# Mutating a nanobody against cytidine deaminase

A lone arginine borders a largely hydrophobic patch of strands on the target, cytidine deaminase from Methanospirillum lacunae. The structures and binding effects described here may be plausible, but all are computed rather than measured.

Target sequence: MPDQVSIEAQNNSYCPYSHFKVGAALLTANGAVFTGANVENVIYGSSVTAAEVAVYKAVSEGEQTFSAIAVMSSGGDFAYPCGSDRQKISEFGLDTRVVVSNGSEMKVTTIRDLLPNSFGPTDLA

Starting nanobody: QVQLQESGGGTVQPGGSLKLSCSAAPESFSRLQTVGWFRQAPGQEREFVAGILKGFGLTYYADSVKGRFTISRDNAMNAVYLQMNSVKAEDTAVYYCAADRDVTWPPDEGAYDYWGQGTQVTVSS

The predicted pose of the binder on its target:
């Protein structure tokens, strides 16, 4: 049985509409891990993603330098961060690794690869 | 400086089991994020066997060992284990522990900065 932080996080998912559990774990440069799970809302568009929760938790605790974020889903589909989440994560660096897993397969990339030609803080210099 | 120590190698009959251990000093182990096992049979190139992203607890395996081998971590013992079950003659090799301080991908030799000395596993009747 794998001991996966993002698997544990998805167990706290609130997903009564999609039944699609997503968990995330954000690893900061200091080695701290912040978890998140998706929280759905009956009003479409008011839902929050697992990655959002993890990022907001880390930043609200004063951690702004990220090493990697892992996103885990149930049901055989990968739960890549959406474009909005990619942008939110990219605010803190394009070299942040993105690890996605569906429980049987794993893929690893970077925010840089997910957001080619992205607009970031260095574009405002 | 990280020094990895493998142990648990030896001779085992086909269909049997063996548990390998990879450990480091507590201070060194705590800084590792990627740990994996490689193996090299005589006349063959070194190949990836199994890995773990330690901070996330996410595990991954070469196709040749899926369902037979399990990688796990034990932070209290500052160790990573490879449980080898249902071993086959083709599992005979020197097994190396490898590690890195970052989350690394893909799981090839270049992804790991630190290597152990290797431990021999021999599967024979």
């Amino acid at each position: 049985m794998p001991d996966q932080v993002s698997i544990e996080a998805q167990n706290n998912s609130y997903c009564p509409y999609s039944h699609f559990k997503v968990g995330a774990a954000l690893l900061t440069a200091n080695g701290a891990v912040f978890t998140g799970a998706n929280v759905e809302n009956v009003i479409y568009g008011s839902s929050v993603t697992a990655a959002e929760v993890a990022v907001y938790k880390a930043v609200s605790e004063g951690e702004q330098t990220f090493s990697a974020i892992a996103v885990m889903s149930s049901g055989g589909d990968f739960a890549y961060p959406c474009g909005s989440d990619r942008q939110k994560i990219s605010e803190f660096g394009l070299d942040t690794r993105v690890v996605v897993s569906n429980g049987s397969e794993m893929k690893v990339t970077t925010i840089r690869d997910l957001l080619p030609n992205s607009f970031g803080p260095t574009d405002l210099a | 400086q990280v020094q990895l120590q493998e142990s648990g190698g030896g001779t085992v009959q086909p269909g049997g089991s063996l548990k390998l251990s990879c450990s480091a000093a507590p201070e060194s182990f705590s800084r590792l994020q990627t740990v994996g096992w490689f193996r090299q049979a005589p006349g063959q190139e070194r190949e990836f066997v199994a890995g773990i992203l330690k901070g996330f607890g996410l595990t991954y395996y070469a196709d040749s060992v899926k369902g037979r081998f399990t990688i796990s971590r034990d932070n209290a013992m500052n160790a990573v284990y490879l449980q080898m079950n249902s071993v086959k003659a083709e599992d005979t090799a020197v097994y190396y522990c490898a590690a890195d301080r970052d989350v690394t991908w893909p799981p090839d030799e270049g992804a790991y900065d630190y290597w152990g000395q290797g431990t021999q596993v021999t599967v024979s009747s």

Numbering is sequential along each chain. Initially, the binder's CDR2 covers the patch, while CDR3 reaches target Arg97, Met106 and Val108. Each mutant is compared with the baseline, the best design so far.

## Serine 28 to threonine, lysine 54 to tryptophan, tryptophan 105 to phenylalanine

This mutant is predicted to boost binding and becomes the baseline. In CDR3, the smaller Phe105 keeps target Val108 but gives up Met106, which binder Pro106 now meets. Binder Asp102 gains a salt bridge to target Arg97, and Tyr60 reaches target Glu105. The smaller ring may let the loop settle, though the mutations at 28 and 54, without lasting contacts, could also contribute.

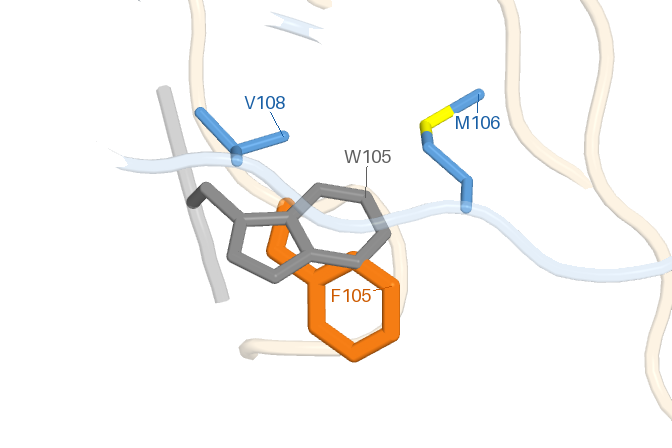
Tryptophan 105 to phenylalanine beside target Met106 and Val108, with the old side chain gray, the new orange and the target blue. Only one of the repeated predictions is pictured each time, with dashes for its possible hydrogen bonds; only those that persist from model to model count as bonds in the text.

## Leucine 53 to phenylalanine, leucine 58 to threonine, valine 103 to glutamine

The predicted loss is large, and no reliable pose emerges. In the baseline, binder Leu53 lies against target Val99 and Met106, Leu58 against Gln4 and Met106, and Val103 against Ala68 and Arg97. Extra bulk or polarity may suit this mostly greasy surface poorly.

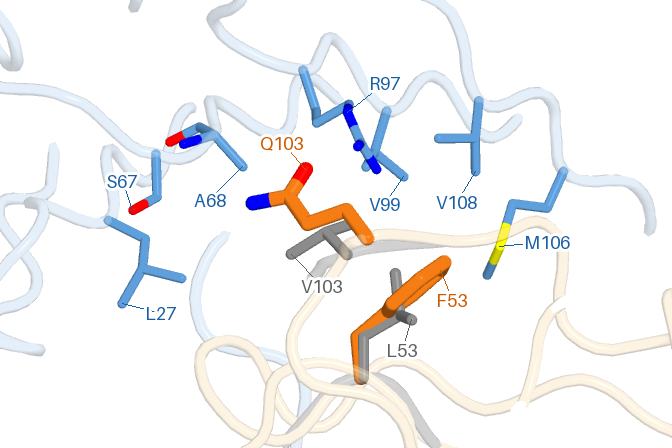
Valine 103 to glutamine and leucine 53 to phenylalanine, overlaid on the baseline pose near target Ala68, Arg97, Val99 and Met106.

## Arginine 31 to serine, phenylalanine 56 to glycine, glycine 57 to threonine

This mutant scores far below the baseline and cannot be placed confidently. Binder Phe56 normally nestles among target Ala25, Leu27, Ala68, Ile69 and Ala70, its backbone hydrogen-bonded to that of Val5. Glycine would leave that hydrophobic hollow empty, a plausible but unisolated cause.

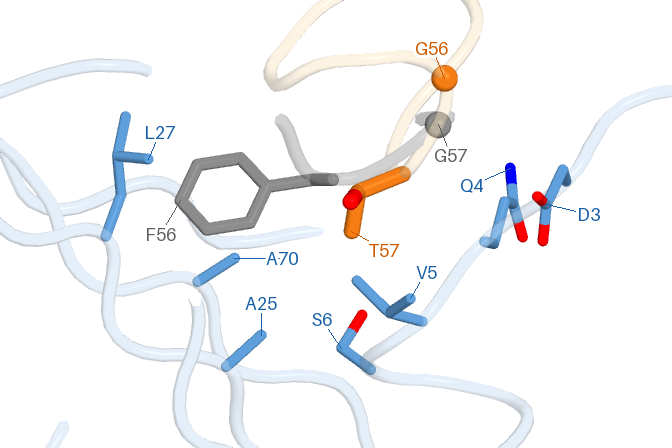
Phenylalanine 56 to glycine and glycine 57 to threonine, overlaid on the baseline pose near target Val5, Ala25 and Leu27.

## Glycine 57 to tyrosine, threonine 59 to tyrosine

The pair is predicted to diminish binding sharply, leaving the pose uncertain. In the baseline's CDR2, Gly57 grazes target Pro2, Asp3 and Gln4, and Thr59 rests on Pro2. Two large rings may not fit beside the target's N-terminus.

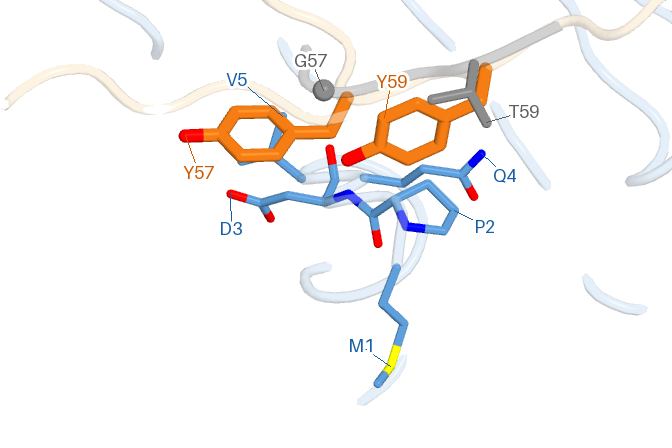
Glycine 57 and threonine 59 to tyrosine, overlaid on the baseline pose along target Met1 through Val5.

## Aspartate 100 to arginine, threonine 104 to arginine, proline 107 to glycine

A predicted gain carries all three CDR3 mutations forward. Binder Arg104 lies against target Arg97, which threonine only brushed, while positions 100 and 107 make no persistent contact. Arginines can stack despite their like charge. However, binder Val103 loses its backbone hydrogen bond to Arg97 and Tyr60 leaves target Glu105, so the contacts do not clearly explain the gain.

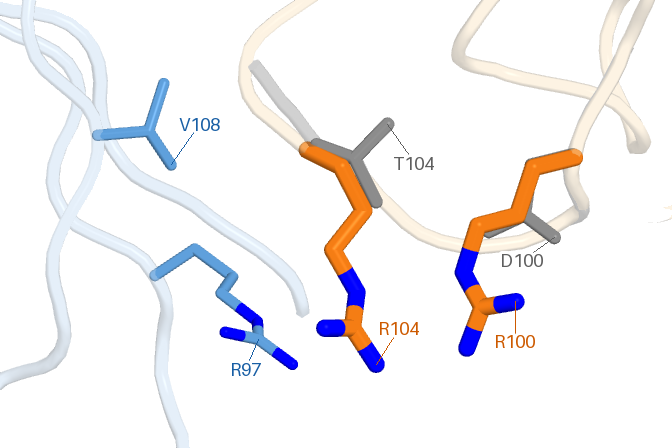
Threonine 104 and aspartate 100 to arginine, shown with target Arg97 and Val108.

## Arginine 31 to serine, glycine 55 to alanine

This mutant outperforms the baseline in silico and replaces it. Where binder Gly55 skimmed target Val5 and Val33, alanine sits against Leu27. Its methyl plausibly extends CDR2's hydrophobic footprint, although Ser31 in CDR1, with no steady contact, may share the credit.

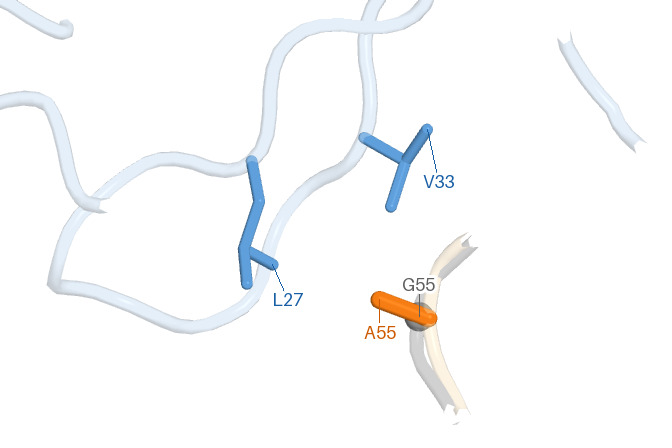
Glycine 55 to alanine beside target Leu27 and Val33.

## Glutamine 33 to aspartate, leucine 58 to threonine, threonine 59 to histidine

A large predicted loss follows. Binder Asp33 hardly reaches target Leu27, where glutamine rested, and His59 lacks threonine's hydrogen bond to target Gln4. Binder Thr58 keeps Gln4 and adds target Met106, but Tyr60 loses that methionine, and framework Arg73 loses its hydrogen bond to target Pro2. These losses probably outweigh the new packing.

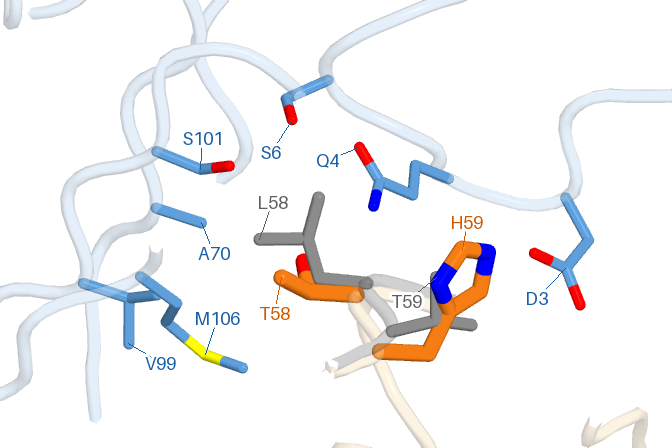
Leucine 58 to threonine and threonine 59 to histidine near target Asp3, Gln4 and Met106.

## Leucine 53 to tyrosine, tyrosine 60 to glutamine

The mutant underperforms badly in silico, with no dependable pose. Both original CDR2 residues touch target Met106. Tyrosine may crowd position 53, while glutamine removes an aromatic face of the kind methionine favors.

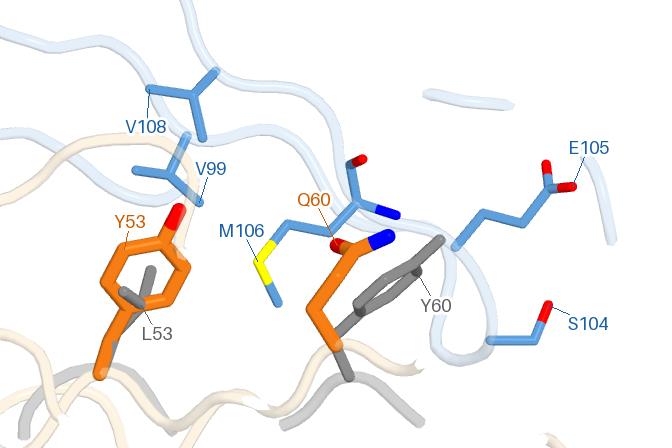
Leucine 53 to tyrosine and tyrosine 60 to glutamine, overlaid on the baseline pose near target Val99, Glu105 and Met106.

## Glycine 57 to glutamate, tyrosine 60 to asparagine

This pair scores below the baseline. Binder Glu57 hydrogen-bonds to the backbone of target Val5, but Phe56 loses its own bond there, and Arg73 its bond to target Pro2. Binder Asn60 retains little of tyrosine's contact with target Glu105 and Met106. The new bond appears to be a poor trade.

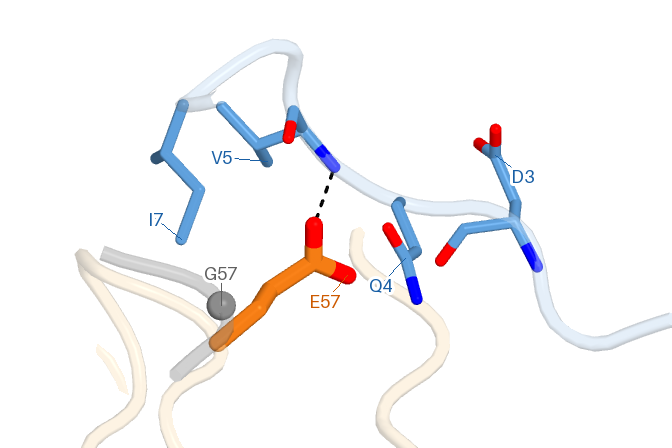
Glycine 57 to glutamate beside target Asp3, Gln4 and Val5.

## Phenylalanine 56 to tyrosine, phenylalanine 105 to methionine, proline 106 to tryptophan

Predicted binding diminishes greatly, and the placement is unresolved. Binder Tyr56 would push a hydroxyl into the nonpolar hollow. The CDR3 mutations also replace two residues lying on target Met106, so either region could be responsible.

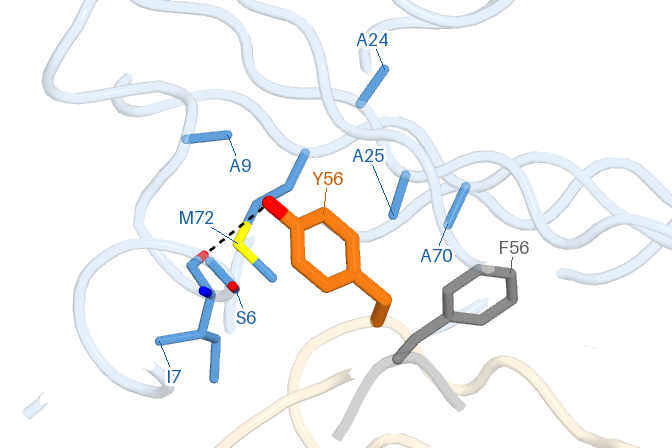
Phenylalanine 56 to tyrosine among target Ala25, Ala70 and Met72.

## Leucine 58 to glutamate, tyrosine 60 to histidine, phenylalanine 105 to tyrosine

The result is a steep predicted loss without a trustworthy pose. Binder Leu58 normally leans on target Gln4, while Tyr60 and Phe105 both meet target Met106. Burying more polar groups here may cost more than it returns.

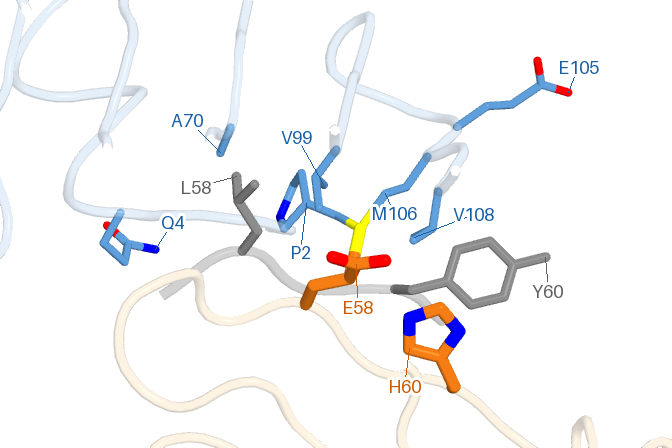
Leucine 58 to glutamate and tyrosine 60 to histidine near target Gln4, Glu105 and Met106.

## Serine 31 to arginine, arginine 104 to leucine, phenylalanine 105 to aspartate

In silico, this mutant underperforms. Binder Leu104 only grazes target Arg97, Asp105 retains little contact with target Met106 and Val108, and Tyr60 slips off Met106 too. A short carboxylate is probably a poor substitute for a ring against these nonpolar side chains.

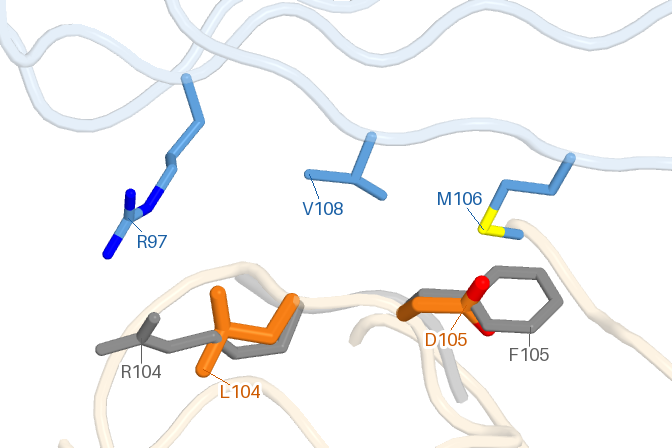
Phenylalanine 105 to aspartate and arginine 104 to leucine beside target Arg97, Met106 and Val108.

## Leucine 53 to phenylalanine, phenylalanine 56 to leucine, phenylalanine 105 to leucine

These swaps score far below the baseline and yield no convincing pose. The binder residues that face target Val99, the hollow and Val108 all stay hydrophobic, suggesting that shape matters as well as greasiness.

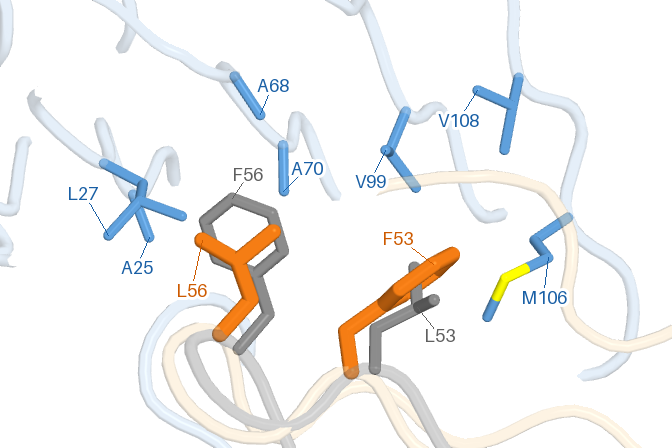
Phenylalanine 56 to leucine and leucine 53 to phenylalanine near target Leu27, Ala70 and Val99.

## Alanine 55 to methionine, phenylalanine 56 to isoleucine, tyrosine 60 to valine

Binding is predicted to diminish heavily, and the pose is uncertain. Methionine may be too long for alanine's spot on target Leu27. The branched replacements probably cannot reach as far as the rings do, into the hollow and across target Met106.

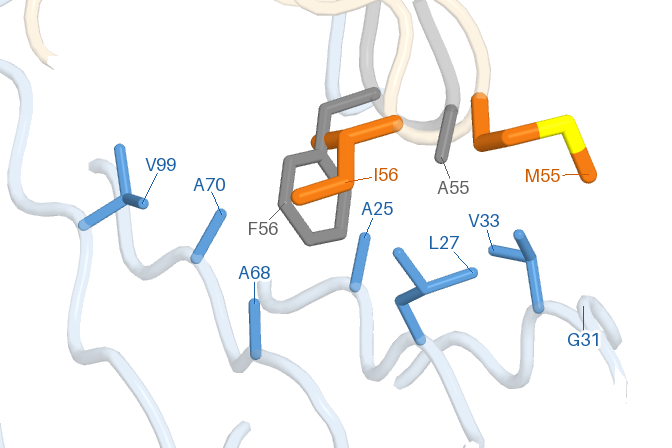
Phenylalanine 56 to isoleucine and alanine 55 to methionine near target Ala25, Leu27 and Val33.

## Phenylalanine 56 to asparagine, aspartate 102 to tyrosine, phenylalanine 105 to tyrosine

This mutant shows a large predicted loss and no secure placement. Binder Asn56 would offer the hollow a small polar amide, Tyr102 cannot keep the salt bridge to target Arg97, and Tyr105 adds a hydroxyl near target Val108. Any of these could hurt.

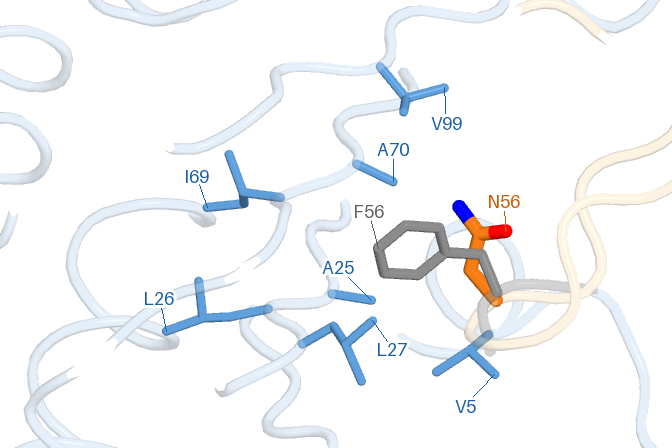
Phenylalanine 56 to asparagine, overlaid on the baseline pose among target Ala25, Leu27 and Ala70.

## Leucine 53 to asparagine, threonine 59 to isoleucine

The pair scores far below the baseline, with no reliable pose. Binder Asn53 would set a polar group against target Val99 and Met106, while Ile59 lacks a hydroxyl for target Gln4. Each plausibly mismatches its surroundings.

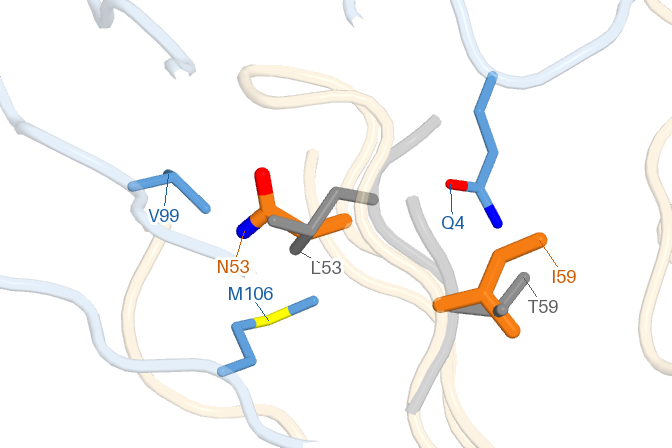
Leucine 53 to asparagine and threonine 59 to isoleucine, overlaid on the baseline pose near target Gln4, Val99 and Met106.

## The final design and what the target favors

The best design carries Thr28, Ser31, Trp54, Ala55, Arg100, Arg104, Phe105 and Gly107. It scores far above the start in silico, and its interface is predicted with moderate confidence.

Final sequence: QVQLQESGGGTVQPGGSLKLSCSAAPETFSSLQTVGWFRQAPGQEREFVAGILWAFGLTYYADSVKGRFTISRDNAMNAVYLQMNSVKAEDTAVYYCAARRDVRFPGDEGAYDYWGQGTQVTVSS

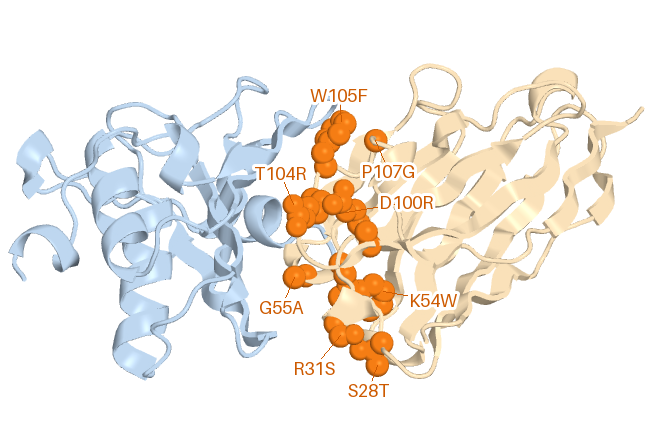
The final complex, with the target pale blue, the binder pale orange and the mutated side chains as orange spheres.

The predictions favor a closely fitted hydrophobic CDR2: Phe56 in the target's hollow around Ala25, Leu27 and Ala70, Leu53 on target Val99 and Met106, and a small Ala55 against Leu27. Along the target's N-terminus, they favor Gly57, Leu58 and a hydrogen-bonding Thr59. The binder's aromatic Tyr60 and Phe105 flank target Met106, while Asp102 and framework Lys66 form salt bridges with target Arg97 and Glu105, respectively.

The models argue against replacing binder Phe56 or Leu53, crowding positions 57 and 59, or adding polar groups around target Met106. Because every mutation is tested alongside others, these preferences for individual positions remain inferences.